A binder for this site on a bacterial pyridoxamine 5'-phosphate oxidase N-terminal domain-containing protein faces a mixed chemical surface. Leucines and aromatic rings lie among lysines, arginines and exposed backbone, and covering the greasy parts risks cutting the polar ones off from water.

The target sequence is: MTKQLTEFTAQKTILLKTFKRDGTPIGTPINIAVEGDHAYIRTYDAAWKAKRMRNDPRVEIAPSTFRGVPTGEPVNARVRLLDGAEARHAATLLARKHRLLHGFLVPLFHRLKKYKTLHYEVRLDVP

The starting design, a 69-residue minibinder with three helices, is: SEREAEALFEEVKGQTERLADRAHAEGNPLATDILYQTLQVVYEINDHPNPELRIALLEEVARFLRLFE

Here is the predicted structure of the unmutated complex.
């Protein structure tokens, strides 16, 4: 039975695995925003995971606890870097999930915003 | 240094997790959500290649976490 992205709709945190050139998987917890048969994630351009996804757009996602401990089977997915209106749409959906934190950590988010934020579409690898 | 940044990451990550667990156990959904989001920020900081920047931002997070102690 093929998993669908709608099964991730309730997940605030997932375990994202990106791959080094030698195939080594690196897992990090990350937020995801699901919209139908695709989803969105973000990172900043200097992040290690952004470099890995630039080299290899294949990823694995799994449902996880907020600590990044997987709670279900991983699925294969593919990311696509967004720009323009698509990136703005992804930013809007993802920002809704972080709205509360912005009020408490304004100086930190100000410093983080100096780094360019990249947005990706995530689609499952399904037949 | 890289070692210093790694040690601070583990310390701040652990404290965020403990505070989130406590907020959840106390039935405080607002604090729980804020602390879950804070943990995500801690991981985002740790993915930056510059260890001195990681240290500076992790210290900001540590200061913020004192509000929940």
């Amino acid at each position: 039975m093929t998993k669908q992205l709608t099964e991730f709709t309730a997940q605030k945190t997932i375990l994202l695995k990106t791959f080094k050139r030698d195939g080594t998987p690196i897992g990090t917890p990350i937020n995801i925003a699901v919209e139908g048969d695709h989803a969105y994630i973000r990172t900043y351009d200097a992040a290690w995971k952004a470099k890995r996804m630039r080299n290899d757009p294949r990823v694995e996602i799994a449902p996880s606890t907020f600590r990044g401990v997987p709670t279900g089977e991983p699925v294969n997915a593919r990311v696509r870097l967004l720009d323009g209106a698509e990136a703005r749409h992804a930013a809007t959906l993802l920002a809704r999930k972080h709205r509360l934190l912005h009020g408490f950590l304004v100086p930190l988010f100000h410093r983080l915003k100096k780094y360019k934020t990249l947005h990706y579409e995530v689609r499952l690898d399904v037949p | 240094s890289e070692r210093e940044a790694e040690a601070l990451f583990e310390e701040v990550k652990g404290q965020t997790e403990r505070l989130a667990d406590r907020a959840h156990a106390e039935g405080n959904p607002l604090a729980t959500d804020i602390l879950y989001q804070t943990l995500q920020v801690v991981y985002e900081i740790n993915d930056h290649p510059n260890p001195e920047l990681r240290i500076a931002l992790l210290e900001e997070v540590a200061r913020f976490l004192r509000l929940f102690e």

All structures and binding effects here are computed predictions, not measurements. Each candidate adds mutations to the baseline, meaning the best binder so far, and they carry forward only if it ranks higher.

The first candidate combines p.Glu17Trp and p.Tyr36Met, and its predicted interface is worse than the baseline's. Binder Glu17 originally forms a salt bridge with target Arg67, while Tyr36 rests against target Phe66. The variant cannot be placed reliably on the target, so its contacts offer no explanation.

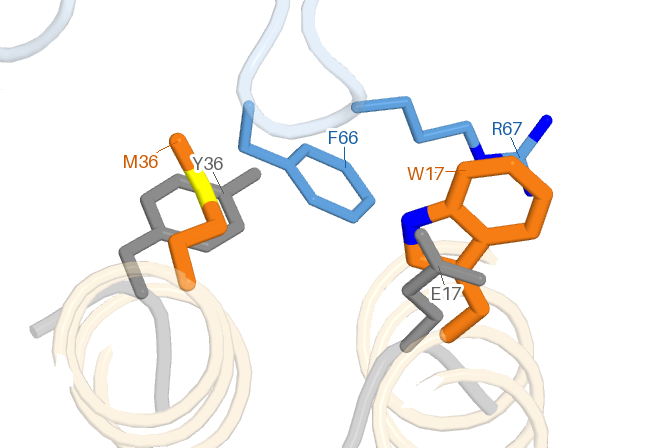
The p.Glu17Trp and p.Tyr36Met sites with target Phe66 and Arg67, showing old side chains in gray, new ones in orange and target residues in blue. In every panel, a dashed line is a polar contact in that particular model; the description keeps to bonds found in a majority of the models.

All told, the p.Tyr36Met and p.Leu57Met variant is expected to bind about as well as the baseline. Both methionines inherit the old contacts: target Phe66 for position 36, and target Leu108, Arg111 and Leu112 for position 57. Binder Glu17 loses its salt bridge at no evident net cost.

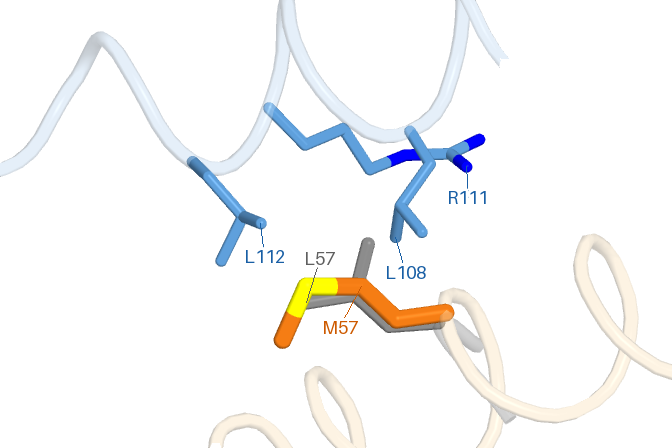
The p.Leu57Met site with target Leu108, Arg111 and Leu112.

When p.Tyr36Asn and p.Gln40Gly enter the baseline, predicted binding is essentially unchanged. Binder Asn36 still meets target Phe66, but glycine gives up the glutamine's hydrogen bond to the target's Pro29 backbone and its contact with Ile30 and Asn31. Perhaps those interactions only just repay the cost of stripping water from an amide.

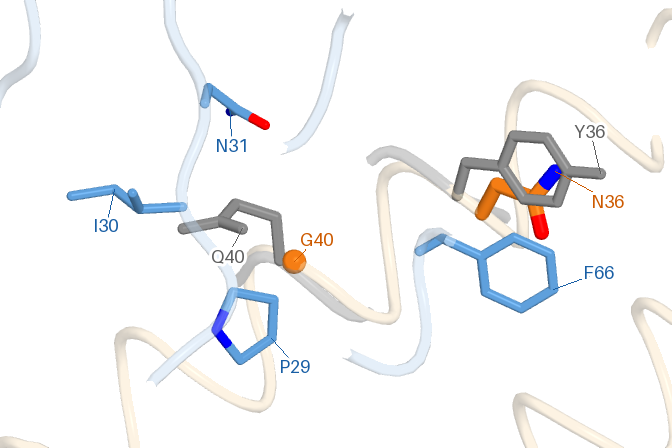
The p.Gln40Gly and p.Tyr36Asn sites with target Pro29, Ile30, Asn31 and Phe66.

Carrying p.Leu57Phe and p.Phe64Tyr, the binder is predicted to bind much as before. The larger Phe57 extends its reach to target Tyr115, while Tyr64 keeps target Phe104 and trades Leu105 for Pro107. Extra bulk brings no apparent benefit here.

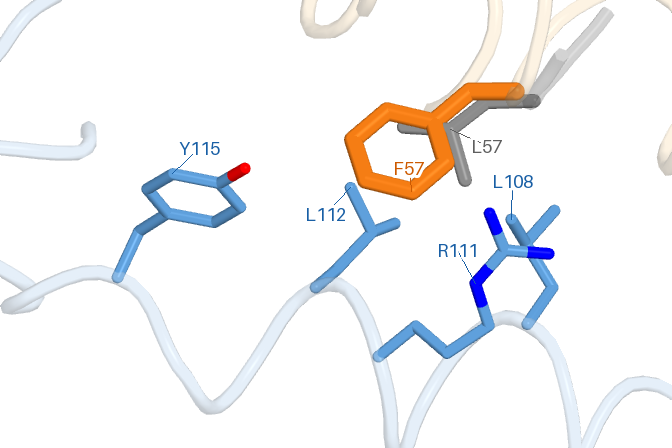
The p.Leu57Phe site with target Leu108, Arg111, Leu112 and Tyr115.

The modelled interface for p.Glu17His with p.Leu30Ala is worse than the baseline's. Histidine removes the negative charge facing target Arg67, and alanine shortens a side chain that touches target Leu100. Either could matter, but no dependable bound structure emerges to show which.

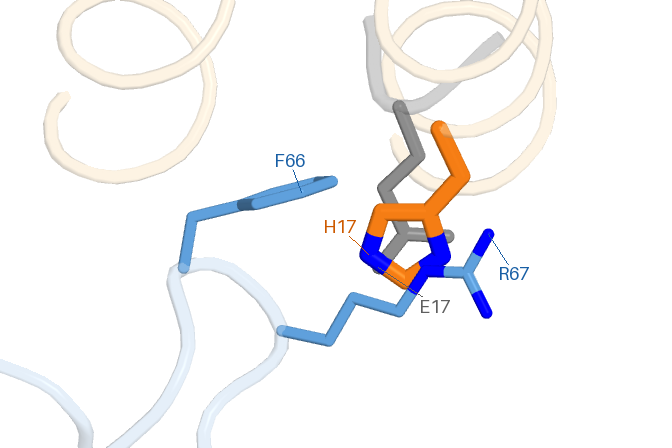
The p.Glu17His site with target Phe66 and Arg67.

Overall, the p.Asp21Tyr and p.Phe64Met candidate is predicted to bind no differently. Tyr21 replaces a salt bridge to target Arg67 with a hydrogen bond and packing against Arg67 and Phe66. Met64 preserves contact with target Phe104 and Leu105, suggesting that a flexible hydrophobic chain can stand in for the ring.

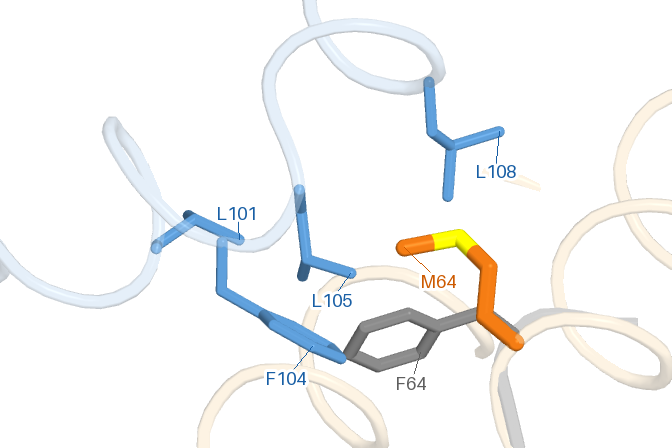
The p.Phe64Met site with target Leu101, Phe104, Leu105 and Leu108.

Introducing p.Leu39Asn and p.His48Leu greatly improves predicted binding. Like the leucine before it, Asn39 lies against target Phe66, but its amide also hydrogen bonds to that residue's backbone. In the binder's loop, Leu48 keeps the histidine's contact with target Tyr44 and drops Tyr115. Satisfying a backbone group and giving an aromatic ring a greasier neighbor could both help, though their shares are unknown. Both mutations join the baseline.

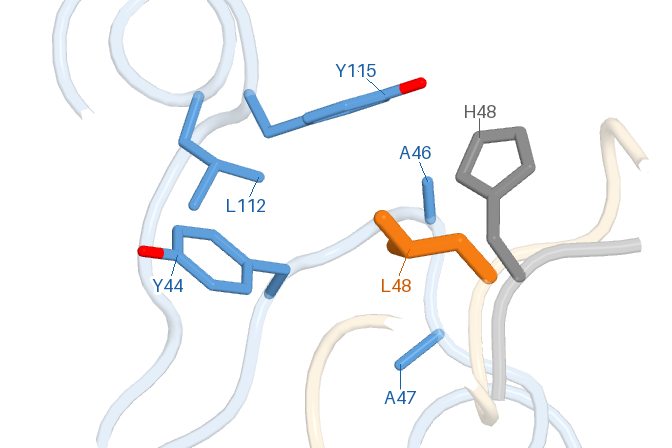
The p.His48Leu site with target Tyr44, Ala46, Ala47, Leu112 and Tyr115.

With p.Asp21Leu and p.Leu48Tyr, the binder is expected to bind far less readily. Leu21 touches target Phe66 but forfeits the salt bridge to Arg67, and Tyr48 meets target Ala47 as well as Tyr44. Binder Val41 and Glu60 both lose target Leu108. Since an earlier candidate tolerates losing Asp21, the bulky, more polar tyrosine is a plausible culprit.

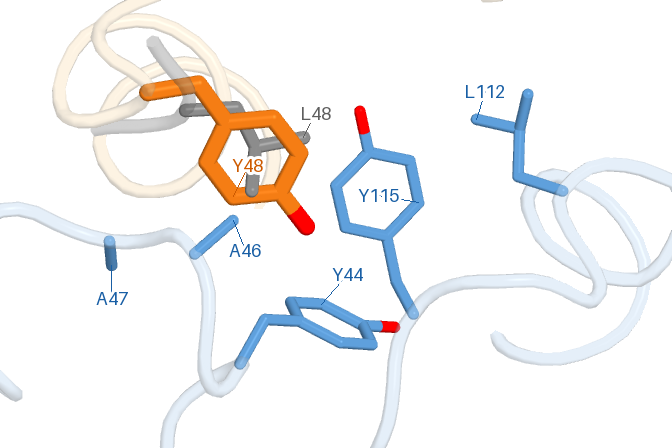
The p.Leu48Tyr site with target Tyr44, Ala46, Ala47, Leu112 and Tyr115.

For p.Pro49Ala with p.Glu60Asn, the computed interface is worse than the baseline's. Ala49 stays against target Trp48 and exchanges packing on Ala46 for a backbone hydrogen bond. Asn60 only grazes target Phe109, whereas the glutamate touches Leu108 and pairs with Arg111. The lost charge, a floppier binder loop or both may be responsible.

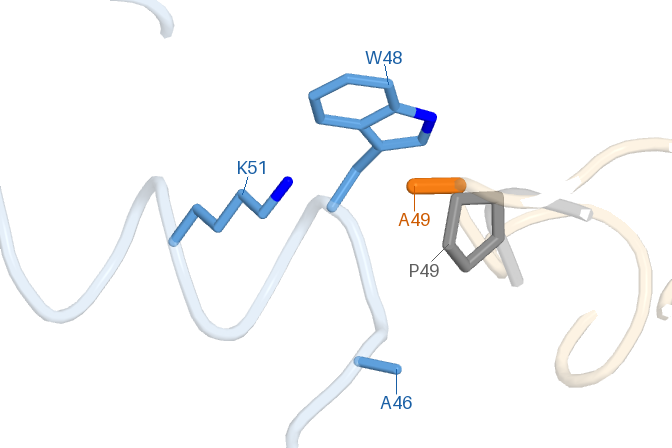
The p.Pro49Ala site with target Ala46, Trp48 and Lys51.

Taken together, p.Glu17Asp and p.Asp47Ile give much weaker predicted binding. In the baseline, Glu17 pairs with target Arg67, and Asp47 forms salt bridges with target Lys49 and Arg52. Shortening one acid and removing the other could disrupt both patches, but the variant has no trustworthy bound arrangement to inspect.

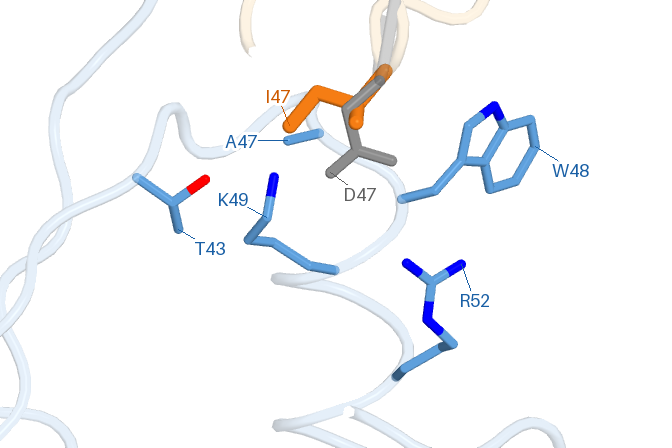
The p.Asp47Ile mutation laid onto the earlier design's pose, with target Ala47, Trp48, Lys49 and Arg52.

Adding p.Tyr36Glu and p.Gln37Ala leaves modelled binding essentially unchanged. Glu36 takes over the tyrosine's contact with target Phe66. Ala37 keeps target Leu101 but no longer reaches Lys97 or His98, so those contacts appear dispensable in this setting.

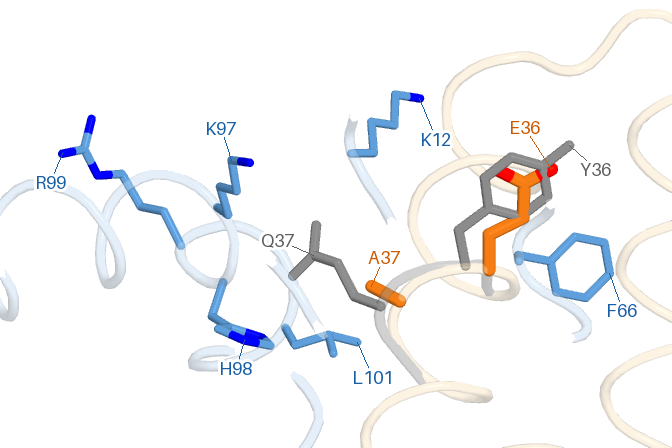
The p.Gln37Ala and p.Tyr36Glu sites with target Phe66, Lys97, His98 and Leu101.

Given p.Asp21His and p.Tyr36Glu, the binder is expected to engage the target as before. Glu36 again sits against target Phe66, while His21 finds no lasting partner. This adds to the evidence that the salt bridge from binder Asp21 to target Arg67 is optional.

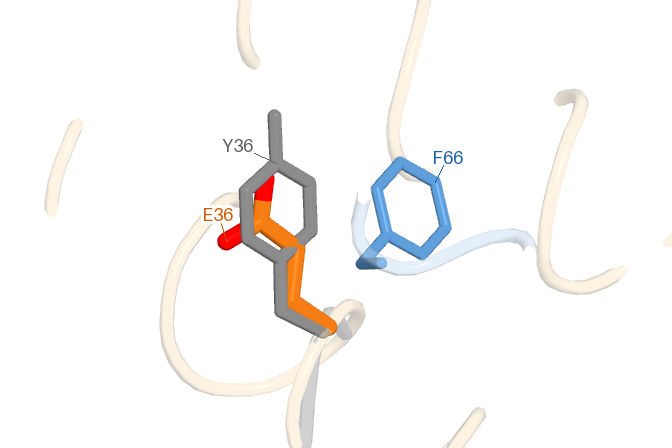
The p.Tyr36Glu site with target Phe66.

The predicted interface for p.Tyr36Glu with p.Tyr43Trp is better than the baseline's. Where Tyr43 touches only target Pro29, the broader tryptophan covers Thr28 too, and binder Gln40 also settles against that proline. Glu36 retains target Phe66. Its presence in the two preceding, neutral candidates makes tryptophan the likelier contributor, although neither mutation is tested alone. Both carry forward.

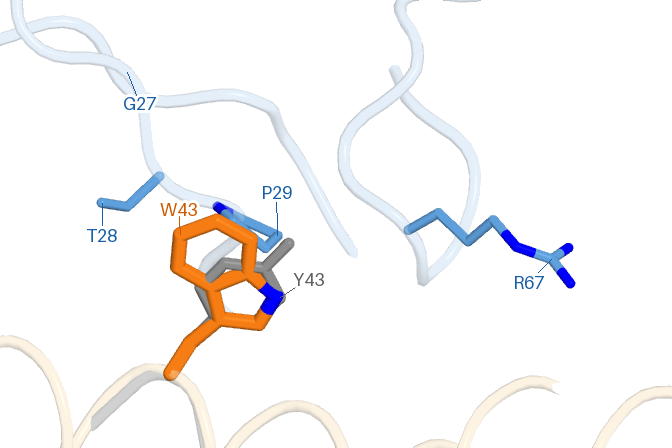
The p.Tyr43Trp site with target Gly27, Thr28, Pro29 and Arg67.

All told, the p.Gln40Leu and p.Asn50Asp variant is predicted to bind more strongly. In this baseline, Gln40 touches target Pro29 and hydrogen bonds to the Ile30 backbone. Leucine gives up that bond and nestles among target Thr13, Pro29 and Phe66, plausibly burying nonpolar surface that neither glutamine nor glycine supplies. Binder position 50 makes no persistent contact before or after, though its new charge could act at a distance. Both mutations enter the baseline.

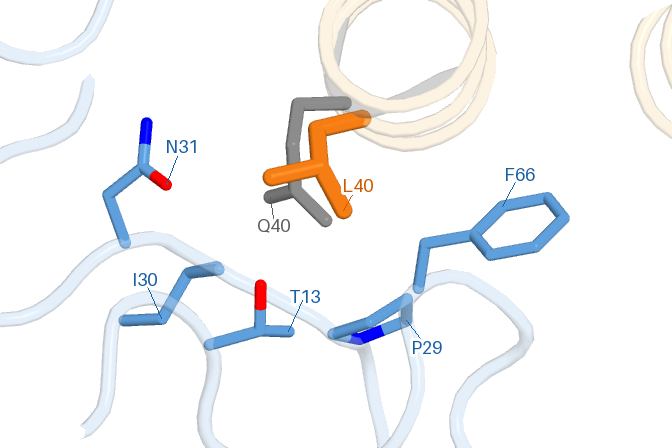
The p.Gln40Leu site with target Thr13, Pro29, Ile30, Asn31 and Phe66.

When p.Leu53Val and p.Phe64Met are introduced, computed binding stays about the same. Leu53 rests on target Tyr115, whereas the shorter valine merely brushes it and Lys114. Met64 keeps target Phe104 and Leu105 and swaps Leu101 for Pro107, again looking like an adequate substitute.

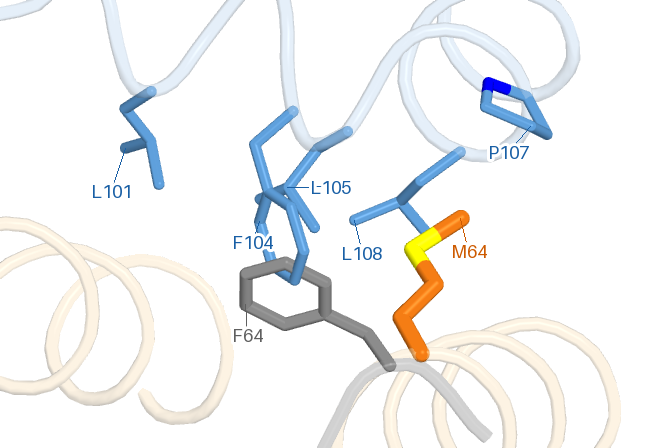
The p.Phe64Met site with target Leu101, Phe104, Leu105 and Pro107.

Bearing p.Glu44Asp and p.Phe64Tyr, the binder is predicted to bind less readily. Asp44 still touches target Tyr44 but loses the salt bridge to Arg42, presumably because it is one carbon shorter. Tyr64 retains target Phe104 and Leu105 but loses Leu101. Tyrosine is tolerated there in an earlier pairing, which points tentatively to the shortened acid.

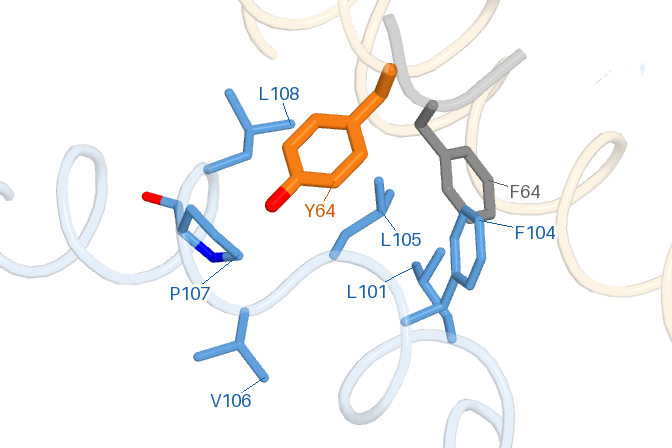
The p.Phe64Tyr site with target Leu101, Phe104, Leu105 and Pro107.

The modelled interface for p.Glu44Asp with p.Asp47Leu is far worse than the baseline's. Asp44 again misses target Arg42. Leu47 touches target Ala47 and Lys49 but lacks the aspartate's salt bridges to Lys49 and Arg52, and the hydrogen bonds to the target's Trp48 and Lys49 backbone disappear. Several positive charges may thus be left without partners.

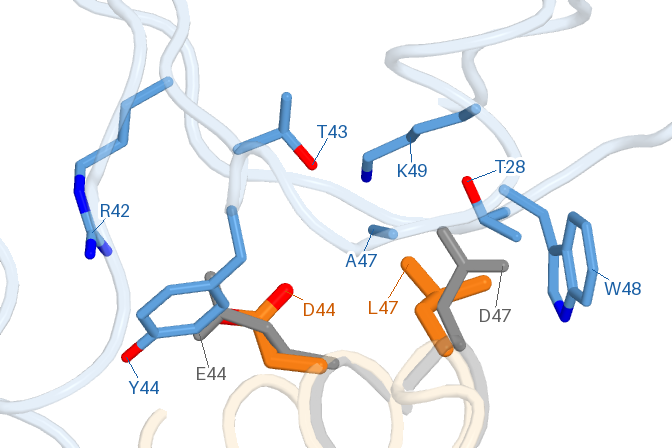
The p.Asp47Leu and p.Glu44Asp sites with target Arg42, Tyr44, Ala47, Trp48 and Lys49.

On balance, the p.Asp47Ile and p.Leu53Phe candidate is expected to bind much more weakly. Of the aspartate's network, Ile47 keeps only the contact with target Ala47. Phe53 adds target Arg111 and Lys114 to the existing Tyr115 contact, but this wider packing apparently cannot replace the polar interactions.

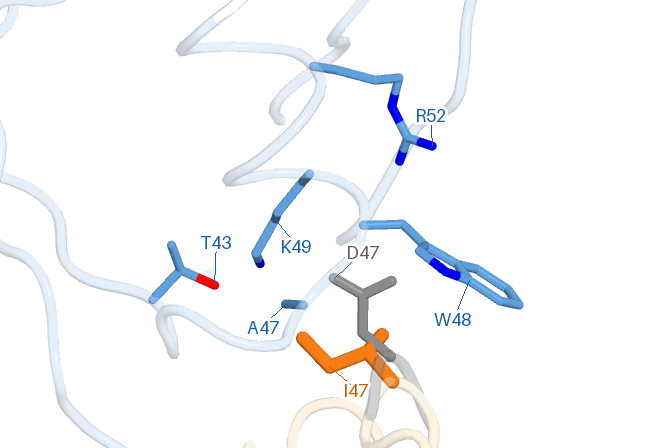
The p.Asp47Ile site with target Ala47, Trp48, Lys49 and Arg52.

Putting p.Glu36Val and p.Asp47Leu into the baseline sharply weakens predicted binding. Val36 maintains contact with target Phe66. Leu47 preserves the backbone hydrogen bond with target Trp48 this time, yet the salt bridges and the bond to the target's Lys49 backbone are gone. Given how tolerant position 36 appears, the missing carboxylate is the likeliest cause.

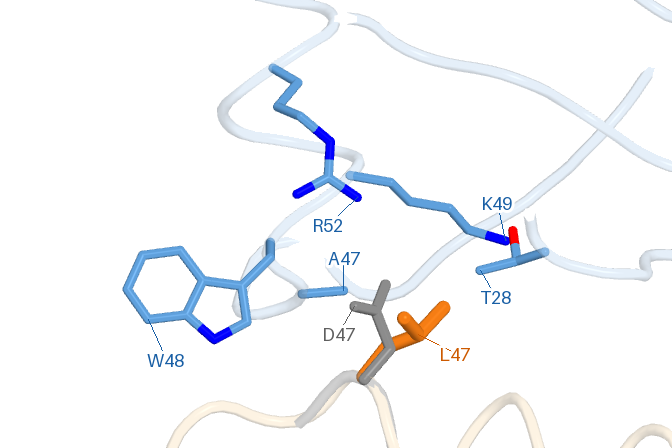
The p.Asp47Leu site with target Thr28, Ala47, Trp48, Lys49 and Arg52.

The best design overall carries p.Tyr36Glu, p.Leu39Asn, p.Gln40Leu, p.Tyr43Trp, p.His48Leu and p.Asn50Asp. It ranks far above the start, and its interface is predicted with confidence.

Its sequence is: SEREAEALFEEVKGQTERLADRAHAEGNPLATDILEQTNLVVWEINDLPDPELRIALLEEVARFLRLFE

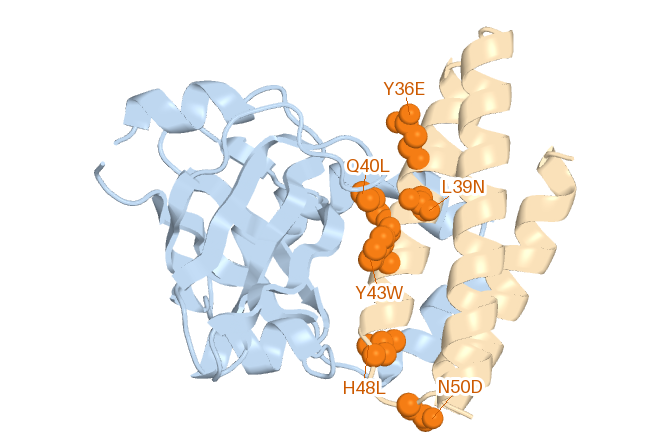
The whole final complex, with the target in pale blue, the binder in pale orange and side chains that differ from the start as orange spheres.

The predictions favor a binder whose second helix places acids within reach of the target's positive charges. The clearest case is binder Asp47, which pairs with target Lys49 and Arg52 and hydrogen bonds to the nearby backbone. Every candidate with leucine or isoleucine there fares far worse, whatever the accompanying mutation. Binder position 44 appears to need glutamate's length to reach target Arg42. Keeping binder Glu17 near target Arg67 is also prudent, although its replacements are never tested alone and its salt bridge can lapse without evident harm.

Around those charges, the favored binder offers a small amide, Asn39, to the backbone of target Phe66. It covers the surface around target Pro29 with aliphatic Leu40 and the broad ring of Trp43, and sets Leu48 against target Tyr44. On the third helix, hydrophobic side chains at 57 and 64 cover the target's leucine-rich stretch around Phe104 and Leu108, with some freedom of shape. Binder positions 21 and 36 accept varied chemistry.

Above all, the predictions argue against trading the acid at binder position 47 for a greasy side chain. More tentatively, because the mutations come in pairs, they disfavor shortening Glu44, putting tyrosine at 48, and removing Pro49 together with Glu60.